# Mutations in a minibinder against a Pseudomonadota toxin

Target, a toxin from Pseudomonadota: MGEFHLTPAALHDLENIWHYTAQQWGVAQAERYLEALNASFEDLAHAPLLAPACDDIRPGYRRHVVERHAVYYRVEVVTVIVVRVLHERMDTPRHL

Starting minibinder: MTAFEKLREVYNRVGDGEGSFFYKKGRIRAFAYVSKNFIAILYRTRSGEAKIVEIDINSFDEVAEKIKEKSPEALELLLEN

This is the structural model for those sequences.
Amino acid sequence: MGEFHLTPAALHDLENIWHYTAQQWGVAQAERYLEALNASFEDLAHAPLLAPACDDIRPGYRRHVVERHAVYYRVEVVTVIVVRVLHERMDTPRHL
Amino acid sequence: MTAFEKLREVYNRVGDGEGSFFYKKGRIRAFAYVSKNFIAILYRTRSGEAKIVEIDINSFDEVAEKIKEKSPEALELLLEN
Repeated sequence: MGEFHLTPAALHDLENIWHYTAQQWGVAQAERYLEALNASFEDLAHAPLLAPACDDIRPGYRRHVVERHAVYYRVEVVTVIVVRVLHERMDTPRHL
Repeated sequence: MTAFEKLREVYNRVGDGEGSFFYKKGRIRAFAYVSKNFIAILYRTRSGEAKIVEIDINSFDEVAEKIKEKSPEALELLLEN
């Protein structure tokens, strides 16, 4: 109970975040940031309805902000499906 | 257990479904998406870069060979204790 999983698109989002963070602040910071994102996925798995719905962006999705990124996810029964991880200032409808 | 052993465990558990895991042990870091016919793994190379390996498979027996074809380093890291 309390599971999450990442879509392939979300994995590619994490790859991009790692490279940008590593380029700007180094590998150690990139690793810490991805670990913080993983911790947020675990938090969402324990409380899937904690973050607000964002139906006006995409019906059935929820949006949780971690540092500079928004985690977009949906809930299937008891499983959190992380669909995208996008920069919080990104034009969201275009990238979902 | 190794990241590769974790991958097998998850693959067997998901059956026709989907699963994911984050693996952290020693220096090894990986995020994996696992389904019956497709696996994607975001891993950290020995040089410290993040890369993704993606494979199409028909059974778990194909996984090691197909990962090795795409990235020998990825397979080495997944098998590391």

All structures and effects on binding described here were computed, not measured in experiments.

## p.Leu42Phe and p.Ala50Val

The first candidate was far less likely to bind, by the model, than the starting design, which served as the reference. Binder Leu42, on strand 3, had rested against target Leu14 and Glu15, while Ala50, on strand 4, had touched target Trp18 and made a backbone hydrogen bond to His19. With both enlarged, no reliable pose emerged, and neither mutation could be singled out.

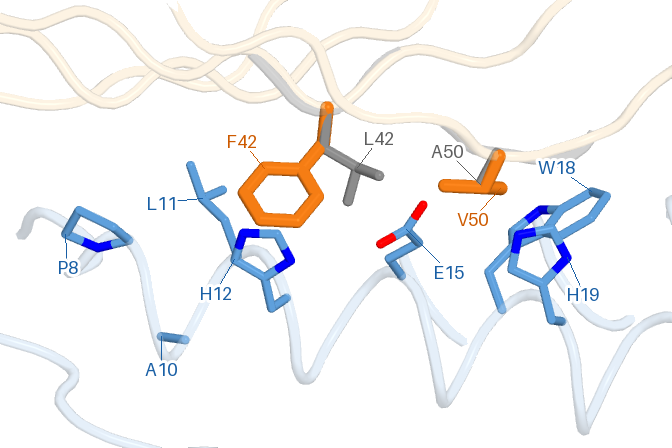
Mutations p.Leu42Phe and p.Ala50Val overlaid on the reference pose, with old side chains gray, new ones orange, and target residues, including Leu11, Glu15 and Trp18, blue. These views use one predicted model apiece and draw its polar contacts as dashes; some don't hold up in repeat predictions, and the text doesn't count them.

## p.Lys24Ala and p.Lys51Ile

Predicted affinity decreased with this pair. Binder Lys24, on strand 1, had formed a salt bridge with target Glu35 that alanine could not replace. Position 51 only grazed target Glu15 before and after, so the missing charge pair was the likelier cause.

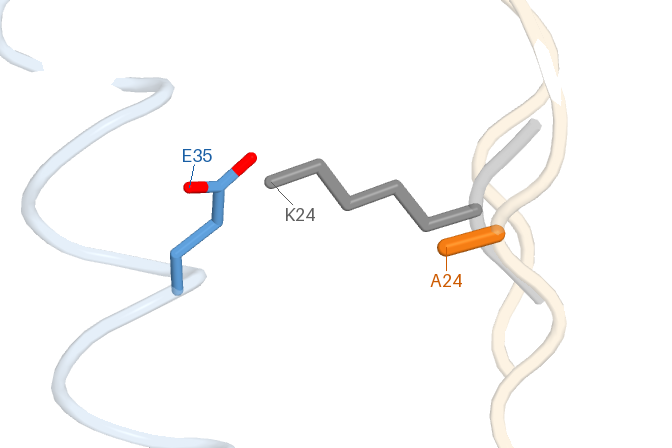
Mutation p.Lys24Ala beside target Glu35.

## p.Ala50Ile

Isoleucine here sharply decreased predicted affinity. It packed against target Glu15, Trp18 and His19, but the backbone bond to His19 disappeared and the binder shifted, pulling its Ser20 away from target His5 and Leu6. A side chain branched so near the backbone may have fitted poorly.

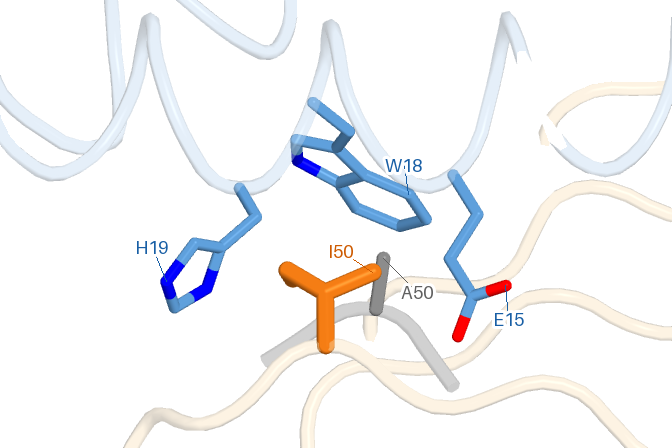
Mutation p.Ala50Ile with target Glu15, Trp18 and His19.

## p.Leu42Gln

Predicted affinity was essentially unchanged, and the mutation was not kept. Glutamine gave up leucine's contact with target Leu14, stayed against Glu15 and hydrogen-bonded to the backbone of Leu11. The polar gain plausibly offset the hydrophobic loss.

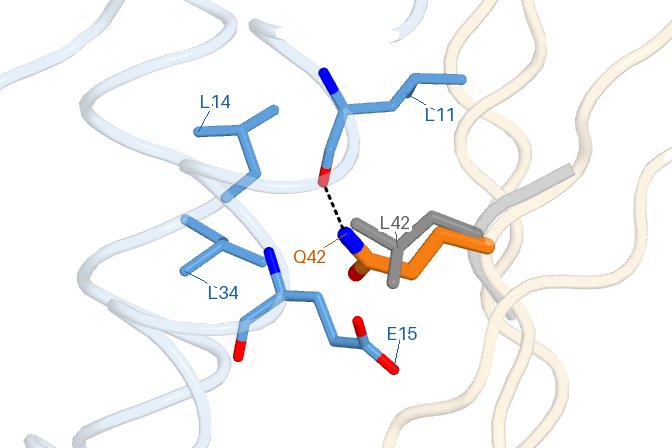
Mutation p.Leu42Gln near target Leu11, Leu14 and Glu15.

## p.Phe22Tyr and p.Glu54Ile

By the model, this candidate was much less likely to bind. Binder Phe22, on strand 1, had lain against target Asn38, and Glu54, on strand 4, had hydrogen-bonded to target His12. Isoleucine could not supply that bond, but without a credible pose its effect was inseparable from the tyrosine's.

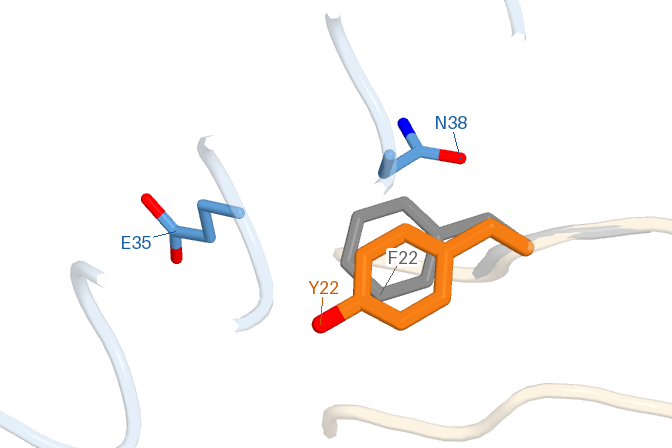
Mutation p.Phe22Tyr overlaid on the reference pose near target Glu35 and Asn38.

## p.Ala40Val and p.Leu42Asn

These strand 3 mutations brought a large decrease in predicted affinity. Binder Ala40 had just brushed target Leu11, and Leu42 had covered neighbouring Leu14 and Glu15. No dependable complex formed, leaving open whether added bulk, lost hydrophobic surface or both mattered.

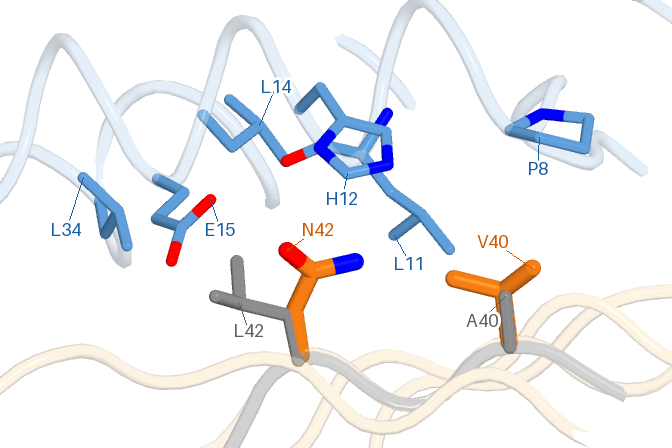
Mutations p.Ala40Val and p.Leu42Asn overlaid on the reference pose near target Leu11, Leu14 and Glu15.

## p.Ser20Asn and p.Gly48Tyr

Together these made binding far less likely in the model. Binder Asn20 preserved serine's contact with target His5 and its hydrogen bond to the Leu6 backbone, while Tyr48 packed on target Val27, which glycine had scarcely reached. Binder Lys24 stopped packing on target Glu35, but the contacts hardly explained so large a drop.

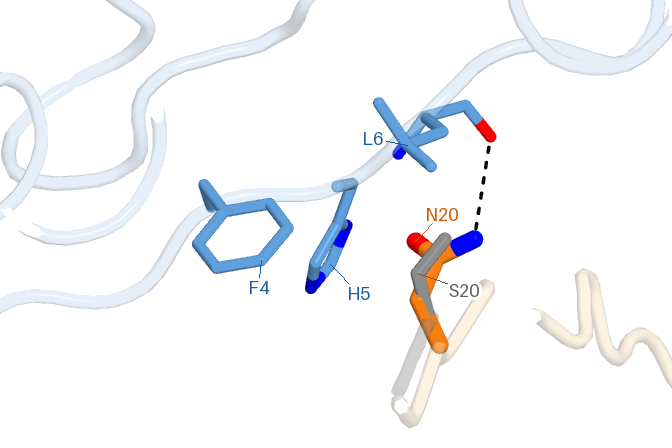
Mutation p.Ser20Asn beside target Phe4, His5 and Leu6.

## p.Phe31Leu

This candidate was about as likely to bind as the reference, by the model, and was not adopted. From strand 2, binder Phe31 had spanned target Leu6, Leu11, Leu14, Asn38 and Phe41. Leucine reached only Leu6 and Leu11, suggesting that hydrophobic cover of those two was enough here.

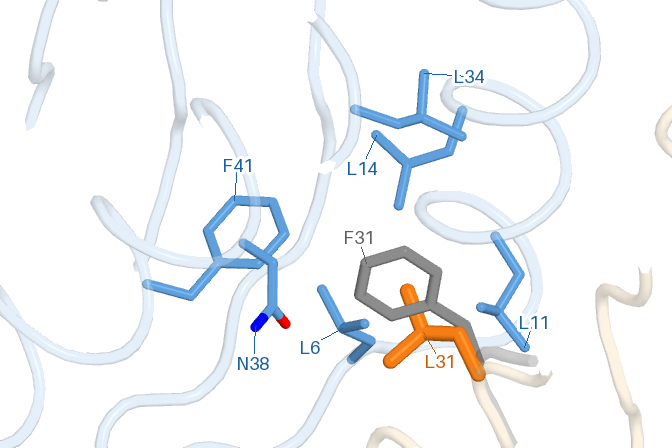
Mutation p.Phe31Leu among target Leu6, Leu11, Leu14, Asn38 and Phe41.

## p.Ala50Asn

Predicted affinity decreased steeply. Like alanine, asparagine touched target Trp18 and kept the backbone bond to His19, so the contacts offered no explanation. An amide without a hydrogen-bonding partner may have been costly to bury.

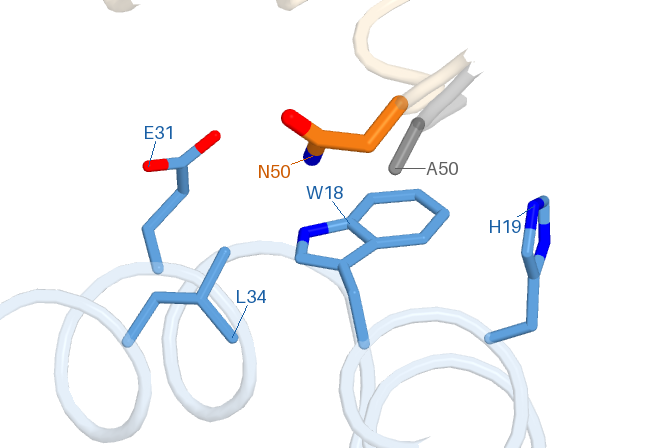
Mutation p.Ala50Asn near target Trp18, His19, Glu31 and Leu34.

## p.Ile52Thr

Threonine left the binder less likely to bind, by the model. Ile52, on strand 4, had lain across target Leu11, His12 and Glu15. Threonine kept His12 and hydrogen-bonded to Glu15 but lost Leu11, and the new bond apparently did not repay the lost packing.

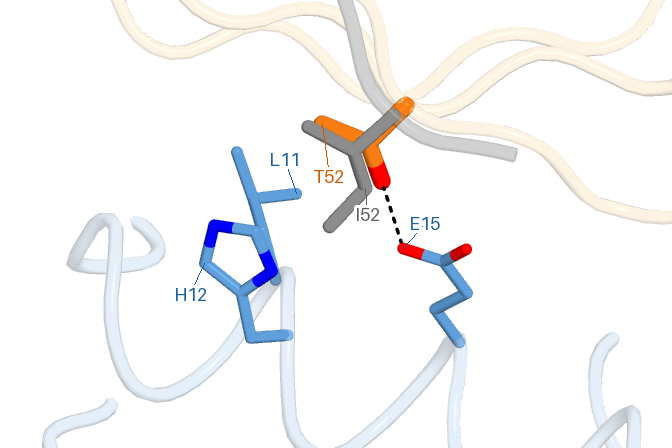
Mutation p.Ile52Thr against target Leu11, His12 and Glu15.

## p.Leu42Asn and p.Glu49Arg

A large decrease in predicted affinity followed these mutations. Binder Leu42 had contacted target Leu14 and Glu15, and Glu49 had leaned on target Trp18, but the candidate had no trustworthy pose. Both pairs containing Asn42 had now ended this way, casting suspicion on that short polar residue without isolating it.

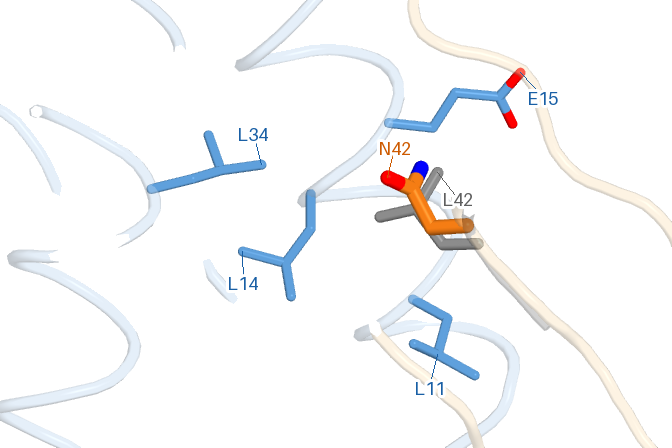
Mutation p.Leu42Asn near target Leu11, Leu14 and Glu15.

## p.Glu54Asn

Binding became much less likely, according to the model. Asparagine lost the hydrogen bond from binder Glu54 to target His12 and found no lasting contact. Glutamate's reach or charge therefore seemed important, which could also account for the earlier pair containing Ile54.

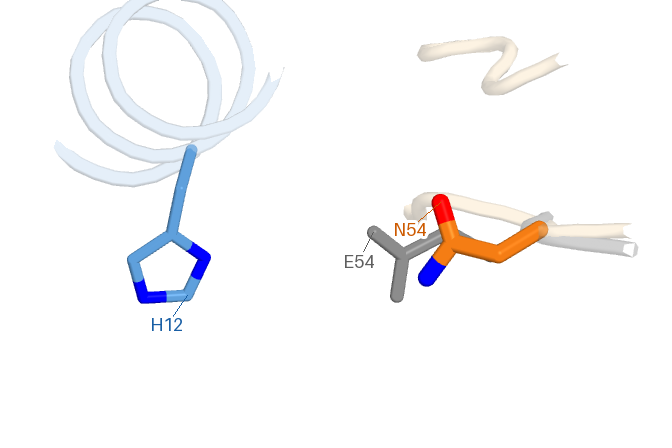
Mutation p.Glu54Asn opposite target His12.

## p.Phe22Asp

Aspartate greatly decreased predicted affinity. It touched target Phe4 instead of Asn38, while binder Lys24 lost its salt bridge to target Glu35 and binder Phe31 left target Leu11. Replacing an aromatic ring with an acid near Glu35 probably unsettled this side, despite new hydrogen bonds from binder Ser20 to target His5.

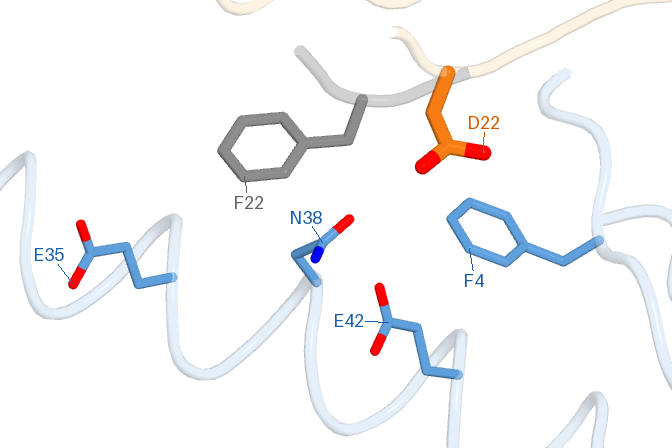
Mutation p.Phe22Asp with target Phe4, Glu35, Asn38 and Glu42.

## p.Ala40Ile

The model rated this candidate far less likely to bind. Alanine had made only a glancing contact with target Leu11, and isoleucine yielded no convincing pose. Considering the earlier pair containing Val40, branching close to the backbone may have been the difficulty.

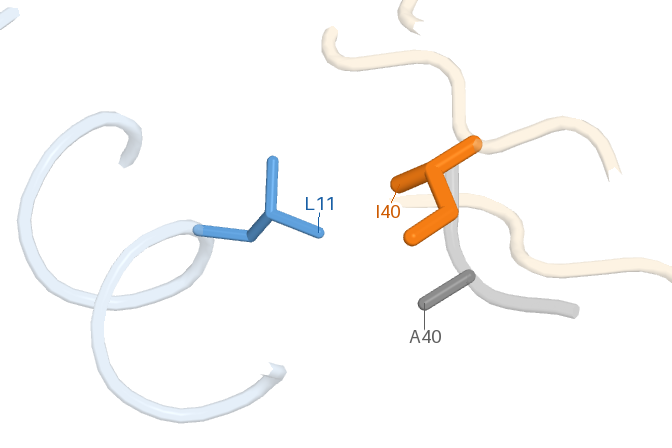
Mutation p.Ala40Ile near target Leu11.

## p.Lys24Ser and p.Leu42Gln

Predicted affinity decreased sharply with this combination. Serine removed the charge that had paired with target Glu35, glutamine replaced the leucine on target Leu14, and no pose was well defined. Since Gln42 alone had been neutral, losing Lys24, by itself or in this context, was the probable cause.

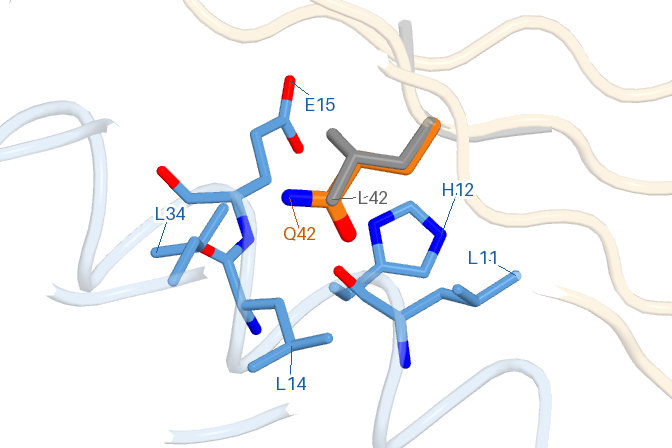
Mutation p.Leu42Gln overlaid on the reference pose near target Leu11, Leu14 and Glu15.

## p.Ala50Tyr

Predicted affinity increased, and this candidate became the reference. Tyrosine retained alanine's contact with target Trp18 and backbone bond to His19, then extended onto Glu31 and Leu34 and hydrogen-bonded to Glu31. Unlike isoleucine or asparagine, it could apparently reach those residues and satisfy a polar group there. The gain came despite lost packing of binder Lys24 on target Glu35 and binder Phe31 on target Phe41.

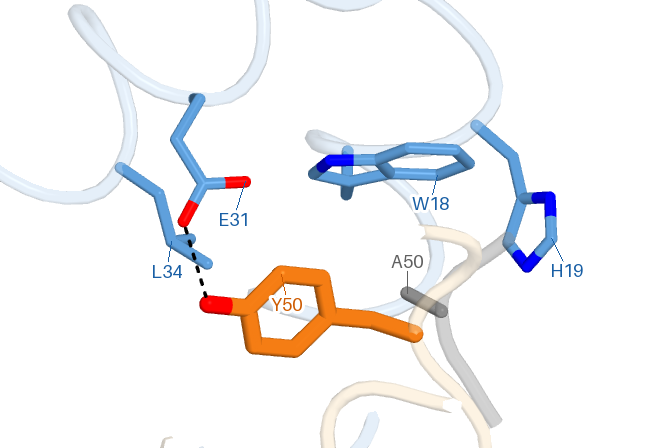
Mutation p.Ala50Tyr among target Trp18, His19, Glu31 and Leu34.

## p.Ala40Lys and p.Tyr50Gly

This candidate was more likely to bind than the Tyr50 reference, by the model, and replaced it. Where alanine had merely skimmed target Leu11, binder Lys40 packed on Pro8 and Leu11 and hydrogen-bonded to the Pro8 backbone. Its unbranched, flexible chain may have fitted where isoleucine had not.

Gly50 surrendered tyrosine's interactions and only brushed target Glu15 and Trp18. Binder Leu42 now reached target Trp18, perhaps using the vacated space, and binder Arg29 and Lys24 packed on target Glu31 and Glu35, respectively. Binder Glu49 left target Trp18 and His19, and Ile52 left target Leu11. Neither mutation was tested alone, so the credit belonged to the pair.

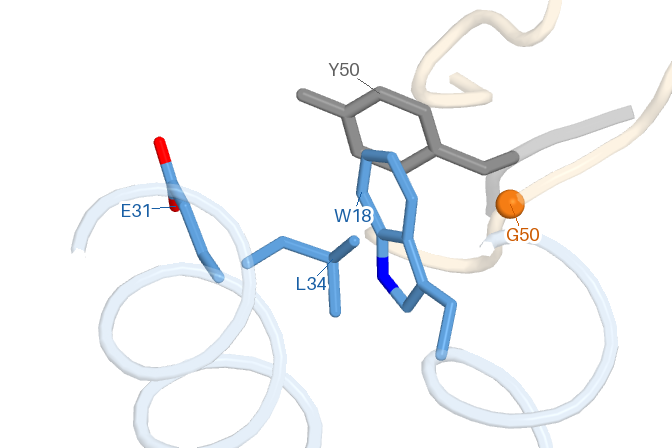
Mutation p.Tyr50Gly near target Trp18, Glu31 and Leu34.

## p.Arg29Pro and p.Phe31Leu

Against the new reference, predicted affinity decreased greatly. Binder Arg29 had formed salt bridges with target Glu31 and Glu35, and Phe31 had covered a patch that now included target Trp18 and Leu34. No reliable pose remained. Proline, which removes the charge and disrupts strands, was the stronger suspect, although Leu31 had been tolerated only in the starting background.

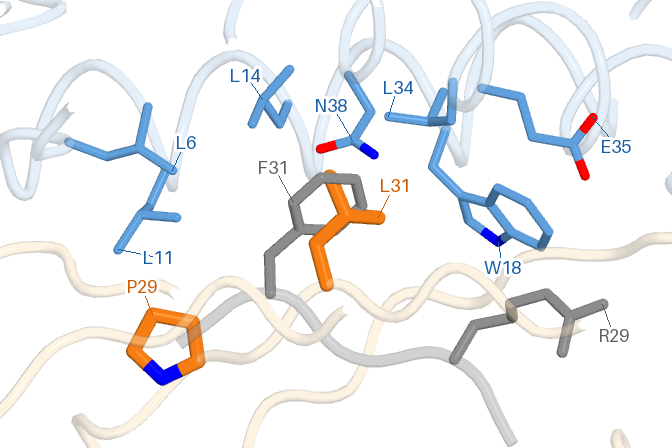
Mutations p.Arg29Pro and p.Phe31Leu near target Leu6, Leu11, Trp18, Leu34 and Glu35.

## p.Lys24Val and p.Phe38Met

The model made this candidate far less likely to bind, and it was not retained. Binder Lys24 had paired with target Glu35, and Phe38, on strand 3, had packed on target Pro8. The binder adopted a different pose in which neither replacement held a stable contact, so their effects could not be separated.

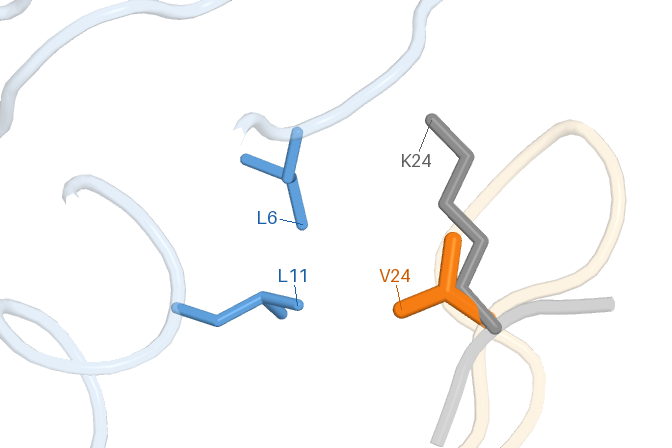
Mutation p.Lys24Val near target Leu6 and Leu11, with the earlier binder overlaid on the new pose.

## The final design

The best design carried p.Ala40Lys and p.Ala50Gly relative to the start, with much higher predicted affinity and a confidently modelled interface.

Final sequence: MTAFEKLREVYNRVGDGEGSFFYKKGRIRAFAYVSKNFIKILYRTRSGEGKIVEIDINSFDEVAEKIKEKSPEALELLLEN

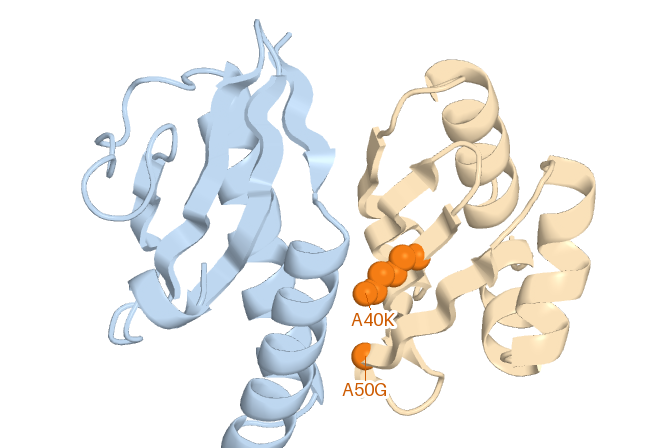
The final complex, with the target pale blue, the binder pale orange and the mutated positions as orange spheres.

## What the predictions favored

The predictions favored a binder sheet laying hydrophobic side chains against the target's helices. Binder Phe31 and Leu42 covered the patch around target Leu11, Leu14 and Trp18, though leucine at 31 and glutamine at 42 were each tolerated in the starting design. Position 52 preferred isoleucine to threonine. Binder Tyr33 and Phe38 covered target Pro8, and Ser20 bonded to the target's Leu6 backbone.

Target Glu31 and Glu35 were met by long basic side chains at binder positions 24, 29 and 44. Every candidate lacking Lys24 or Arg29 fared worse, although each carried a second mutation. Glutamate was preferred at 54, even though its bond to target His12 was not among the final contacts.

Position 50 did best as tyrosine, or as glycine paired with Lys40. The model argued against isoleucine at 40 or 50, asparagine at 50 or 54 and aspartate at 22, and, less directly, against asparagine at 42 and proline at 29.